Interviewer: What chemical problem does this site pose?

Designer: The target, a DUF3343 domain-containing protein from Bacillota, offers a hydrophobic patch between a helix and its strands, bordered by charges and exposed backbone. A minibinder has to cover the patch while satisfying those polar groups. All structures and binding effects here come from computation, not measurement.

Interviewer: The target sequence is: MDTPAQPYLVITFPSTHAALKFDSAFKEKGAAKLVPVPREISSSCGLAARLPDQDATKLVASLAALDVEYEEIYRLVPGAKPRCLAPSPGR

The 64-residue starting binder is: GDDDDSDEERAKKIGKQLAELYRKDPEEVLDFIKRLAEYGFPPSFIKKFIKYFIEFVIELLKKQ

Modelled complex:
Amino acid sequence: MDTPAQPYLVITFPSTHAALKFDSAFKEKGAAKLVPVPREISSSCGLAARLPDQDATKLVASLAALDVEYEEIYRLVPGAKPRCLAPSPGR
Amino acid sequence: GDDDDSDEERAKKIGKQLAELYRKDPEEVLDFIKRLAEYGFPPSFIKKFIKYFIEFVIELLKKQ
Repeated sequence: MDTPAQPYLVITFPSTHAALKFDSAFKEKGAAKLVPVPREISSSCGLAARLPDQDATKLVASLAALDVEYEEIYRLVPGAKPRCLAPSPGR
Repeated sequence: GDDDDSDEERAKKIGKQLAELYRKDPEEVLDFIKRLAEYGFPPSFIKKFIKYFIEFVIELLKKQ
């Protein structure tokens, strides 16, 4: 059985302070790390967070609980265009 | 190539942004810099980032 390409999430931030706050708050909670913002994504801050694919709604709630500001959350699949999951349309 | 130019621009942007934060919170920025290799940043990117970071820190200190 072929293993499908694994999707992942990218969080963008409004500032480097927000990105580093994410890094400090999330380093013990899972496989999250800071990366340069992928070329396909436009962002105010040049640093983004890469996380395993997960429920974006629960991720937003976790960010809010830790008082970490974010700009957008994208889902990336290798070879496909990024899909913005948050903020969702209709807010 | 175009990829090299993009990495240069990204390293410059990040370097400038962290230099600006460094003035306000140097410990937070230095802690992040210590972790760059752990996050898997390529050595060539780290080199470009450090170059720009230092250049912008120096420029900001001259303006104080």

What happens with L to M at position 21, F to L at 32, Y to F at 39 and F to W at 45?

Designer: That variant scores far below the start, our initial reference, and has no reliable pose. In the reference, binder L21 lies against the target helix, F32 covers target L20, L34 and L47, and F45 meets target P36. Binder Y39 hydrogen-bonds to target D23, which phenylalanine cannot do, though any of the mutations could be responsible.

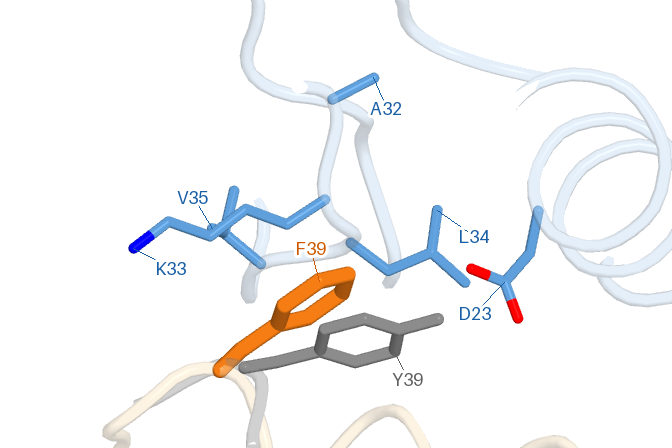
Y to F at position 39, overlaid on the earlier pose near target D23, K33 and L34, with the old side chain gray, the new orange and target residues blue. The close-ups each come from a single predicted structure, whose polar contacts are dashed; only those that persist from model to model count as bonds in the text.

Interviewer: And K to R at position 13, Q to E at 17 and K to G at 34?

Designer: Predicted affinity is essentially unchanged, so the reference stays. Arginine keeps the lysine's hydrogen bond to the backbone of target S43. Glutamate keeps the glutamine's bond to target G46, loses that to S44 and rests against C45. Binder position 34 has no lasting contact either way.

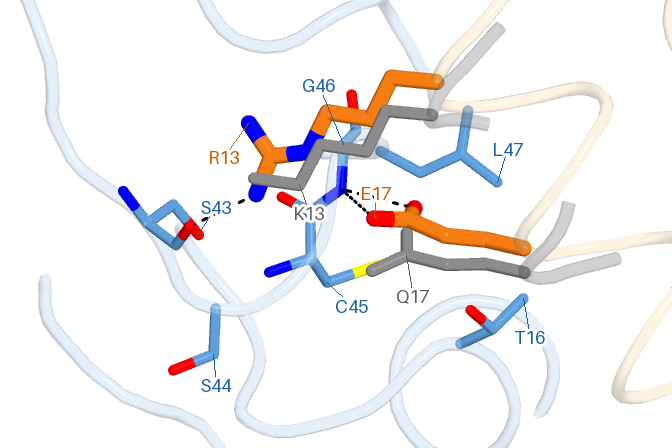
Q to E at position 17 and K to R at 13, with target S43, S44, C45 and G46.

Interviewer: What about K to E at position 12, Q to E at 17, L to I at 21 and F to M at 41?

Designer: This variant scores above the start and becomes the reference. Binder E17 now turns from the target loop to hydrogen-bond with the side chain and backbone of target T16, at the start of a helix, where negative charge is often welcome. Flexible M41 keeps the phenylalanine's contacts with target L34, V35 and P36 and adds L47. Binder I21 gives up target T16, and E12 stays off the interface. No mutation earns individual credit, and E17 also appeared in the neutral variant.

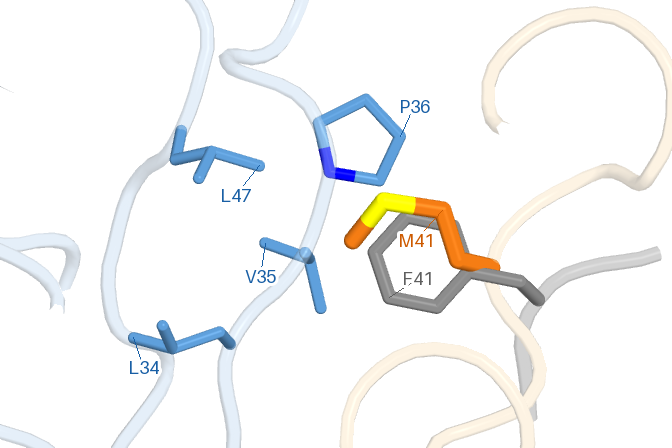
F to M at position 41, with target L34, V35, P36 and L47.

Interviewer: How about E to N at position 17, E to M at 28, F to L at 32 and R to D at 35?

Designer: The set is computed to be strongly unfavorable, with no trustworthy placement. Binder R35 forms a salt bridge with target D23, so aspartate would trade attraction for repulsion. The shorter N17 and smaller L32 might also fall short of their partners.

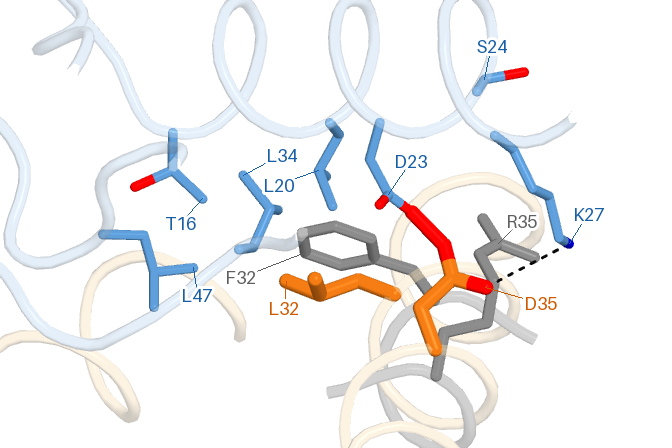
F to L at position 32 and R to D at 35, with target L20, D23, K27 and L47.

Interviewer: Take K to Y at position 13, L to F at 18, F to Y at 32 and Y to Q at 39.

Designer: Predicted affinity falls steeply, and the pose is uncertain. In the reference, binder K13 bonds to the backbone of target P14 and S44, and L18 touches target T16. Rings may fit poorly there, while Y32 would bring a hydroxyl to the target's leucines and Q39 removes an aromatic surface.

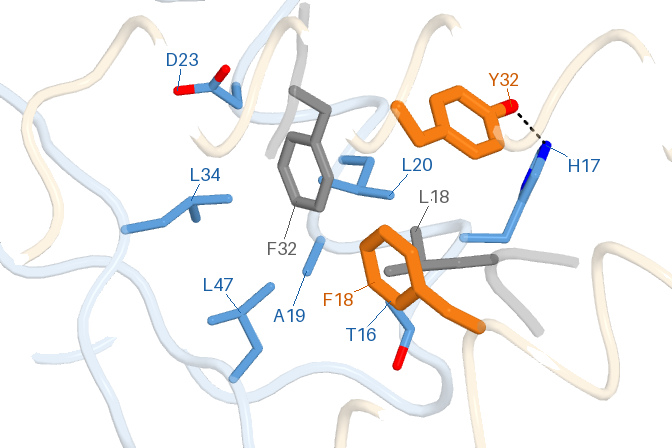
F to Y at position 32 and L to F at 18, with target T16, L20, L34 and L47.

Interviewer: Suppose we make R to K at position 10, L to A at 18, F to E at 32 and Y to F at 39?

Designer: That scores far below the reference and yields no dependable complex. Binder E32 is a plausible culprit, putting a negative charge among the target's leucines and near its D23. But A18 also offers target T16 less surface, and F39 lacks the hydroxyl.

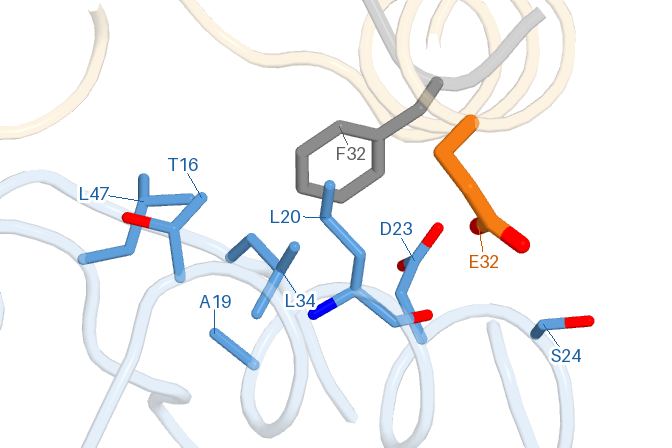
F to E at position 32, with target L20, D23, L34 and L47.

Interviewer: And K to S at position 13, E to L at 17, F to W at 32 and M to V at 41?

Designer: Predicted affinity falls sharply, leaving no credible pose to inspect. Binder L17 cannot make the glutamate's bonds to target T16, S13 and V41 have less reach than before, and tryptophan may be too bulky for the space F32 occupies.

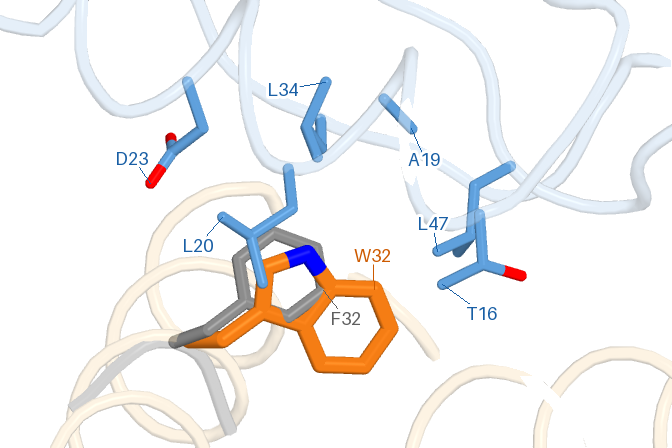
F to W at position 32, overlaid on the earlier pose near target L20, L34 and L47.

Interviewer: What of G to S at position 1, D to N at 2 and S to L at 6?

Designer: Predicted affinity rises greatly, and this becomes the reference. None of the old residues holds a lasting contact. Now binder S1 and N2 graze target R39, and L6 brushes target G46. Such faint contacts do not explain the gain.

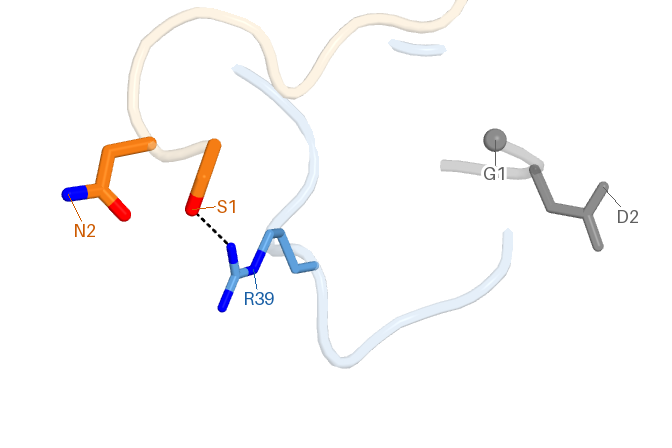
G to S at position 1 and D to N at 2 near target R39, with the old binder overlaid on the new pose.

Interviewer: How does the binder take E to Q at position 28, Y to L at 39 and M to R at 41?

Designer: The variant scores far below the new reference. Binder Q28 still touches target L20, but L39 and R41 lose their predecessors' hold on target D23 and the strand around L34, and the binder shifts. A charged arginine probably suits that hydrophobic strand poorly.

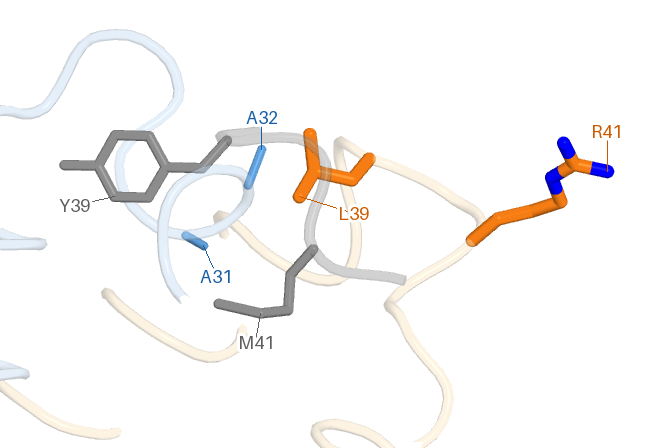
Y to L at position 39 and M to R at 41 near target A31 and A32, with the old binder overlaid on the new pose.

Interviewer: Consider D to E at position 5, I to V at 14, D to N at 31 and K to M at 51.

Designer: Together they are computed to be highly unfavorable. Binder V14 keeps the isoleucine's partners, target G46 and L47, E5 only skims target R39, and N31 and M51 stay clear. Binder K13 loses its bond to target P14, and E17 its contact with target S15, but these changes hardly account for so large a fall.

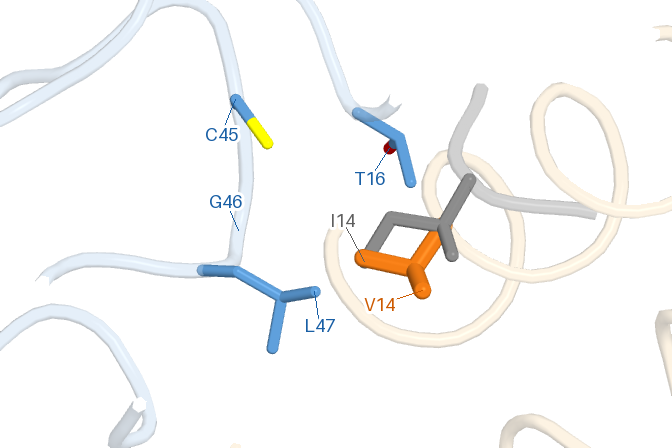
I to V at position 14, with target T16, G46 and L47.

Interviewer: What about E to K at position 28, Y to Q at 39 and F to W at 45?

Designer: Predicted affinity falls a long way. Binder K28 keeps target L20. Q39 bonds to the backbone of target L34 but lets go of D23. W45 exchanges target L47 for G46, and binder M41 loses L47 too, suggesting poorer coverage of the patch.

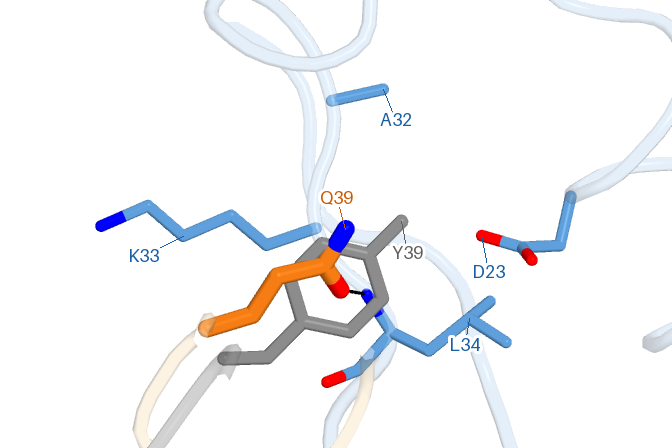
Y to Q at position 39, with target D23, K33 and L34.

Interviewer: And E to M at position 28, L to I at 36 and Y to Q at 39?

Designer: This scores far below the reference. The pose moves, binder M28 adds target H17, and I36 loses the leucine's contact with target L34. Here Q39 does bond to target D23, as well as the L34 backbone, so the D23 bond alone seems insufficient. The tyrosine's ring may matter too.

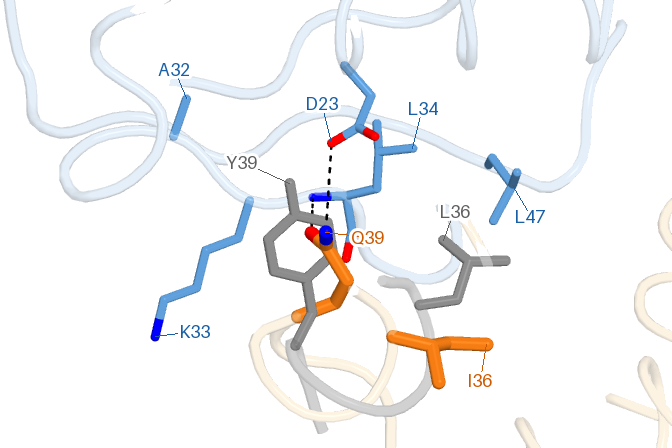
Y to Q at position 39 and L to I at 36, with target D23, K33 and L34.

Interviewer: What follows from L to Y at position 18, Y to L at 39 and P to L at 42?

Designer: The combination is computed to be very unfavorable, without a convincing pose. Binder P42 rests on target P36 and may stiffen its own loop. L39 cannot bond to target D23, and Y18 could crowd target T16.

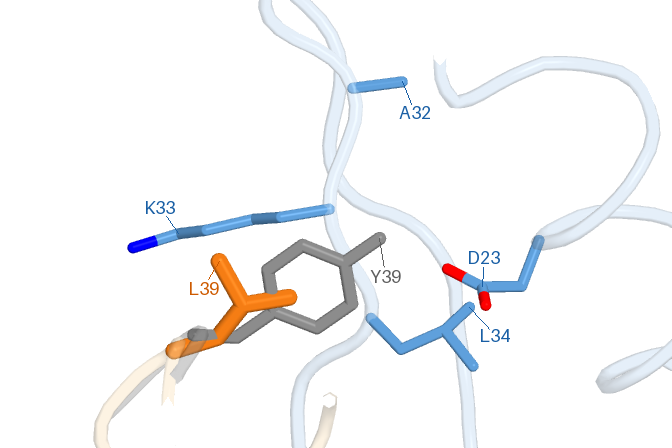
Y to L at position 39, overlaid on the earlier pose near target D23, K33 and L34.

Interviewer: How about L to F at position 6, E to Q at 17, I to L at 21 and M to F at 41?

Designer: Predicted affinity falls markedly. Binder F6 settles on target R39, while the other mutations restore starting residues. In a shifted pose, L21 regains target T16, Q17 leaves T16 for the backbone of target S44 and G46, and F41 misses target L47. That fits a preference for E17 and M41 without isolating either.

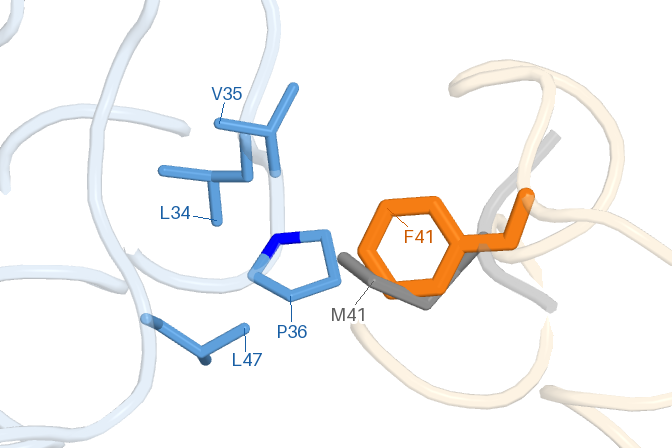
M to F at position 41, with target L34, V35, P36 and L47.

Interviewer: And R to F at position 10, E to L at 28, R to G at 35 and L to K at 36?

Designer: The variant scores far below the reference. Binder F10 adds target P36 and L47, and L28 adds target K21. However, G35 gives up the salt bridge to target D23, K36 leaves target L34, and the binder moves. The new contacts apparently cannot compensate, and glycine may weaken the helix.

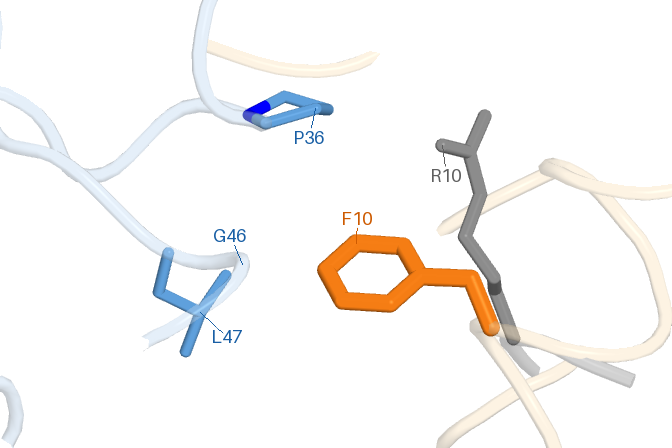
R to F at position 10 near target P36, G46 and L47, with the old binder overlaid on the new pose.

Interviewer: What about R to K at position 10, E to Y at 17, I to L at 21 and M to A at 41?

Designer: These are computed to be strongly unfavorable, and no placement is reliable. Binder Y17 replaces the carboxylate that engages target T16, and A41 is probably too small to cover the strand as methionine does. The milder swaps cannot be judged separately.

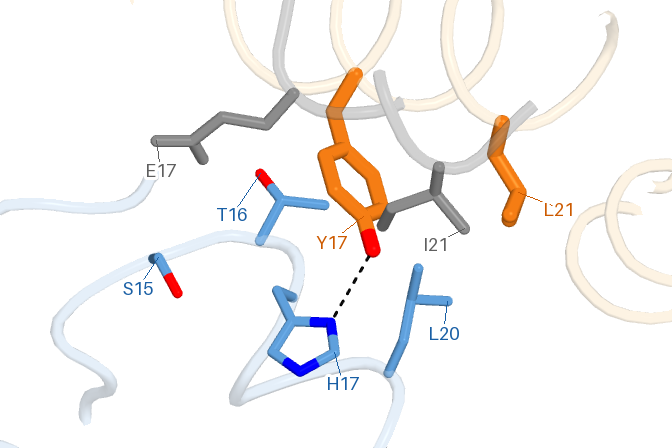
E to Y at position 17 and I to L at 21, with target S15, T16, H17 and L20.

Interviewer: Which design comes out best?

Designer: The one carrying S1, N2, L6, E12, E17, I21 and M41. It scores far above the start, with a confidently predicted interface.

Its sequence is: SNDDDLDEERAEKIGKELAEIYRKDPEEVLDFIKRLAEYGMPPSFIKKFIKYFIEFVIELLKKQ

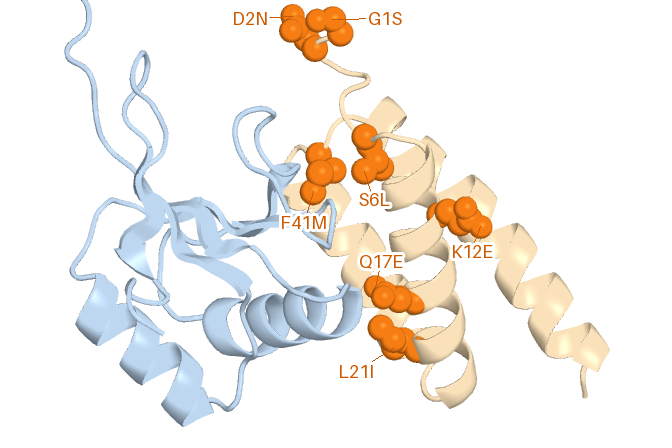
The final complex, with the target pale blue, the binder pale orange and side chains that differ from the start as orange spheres.

Interviewer: So what does this target want from a binder?

Designer: The predictions favor hydrophobic cover for target L20, L34, P36 and L47, supplied by binder I14, F32, L36, M41, P42 and F45. Around it, they favor glutamate at binder position 17 for target T16, lysine at 13 for the target backbone, and arginine at 35 and tyrosine at 39 for target D23. They also favor S1, N2 and L6 as a group, for unclear reasons.

Since mutations always come in sets, the cautions are inferences: avoid replacing F32 or Y39, shrinking or charging position 41, and trading the bonds to target T16 and D23 for extra hydrophobic contact.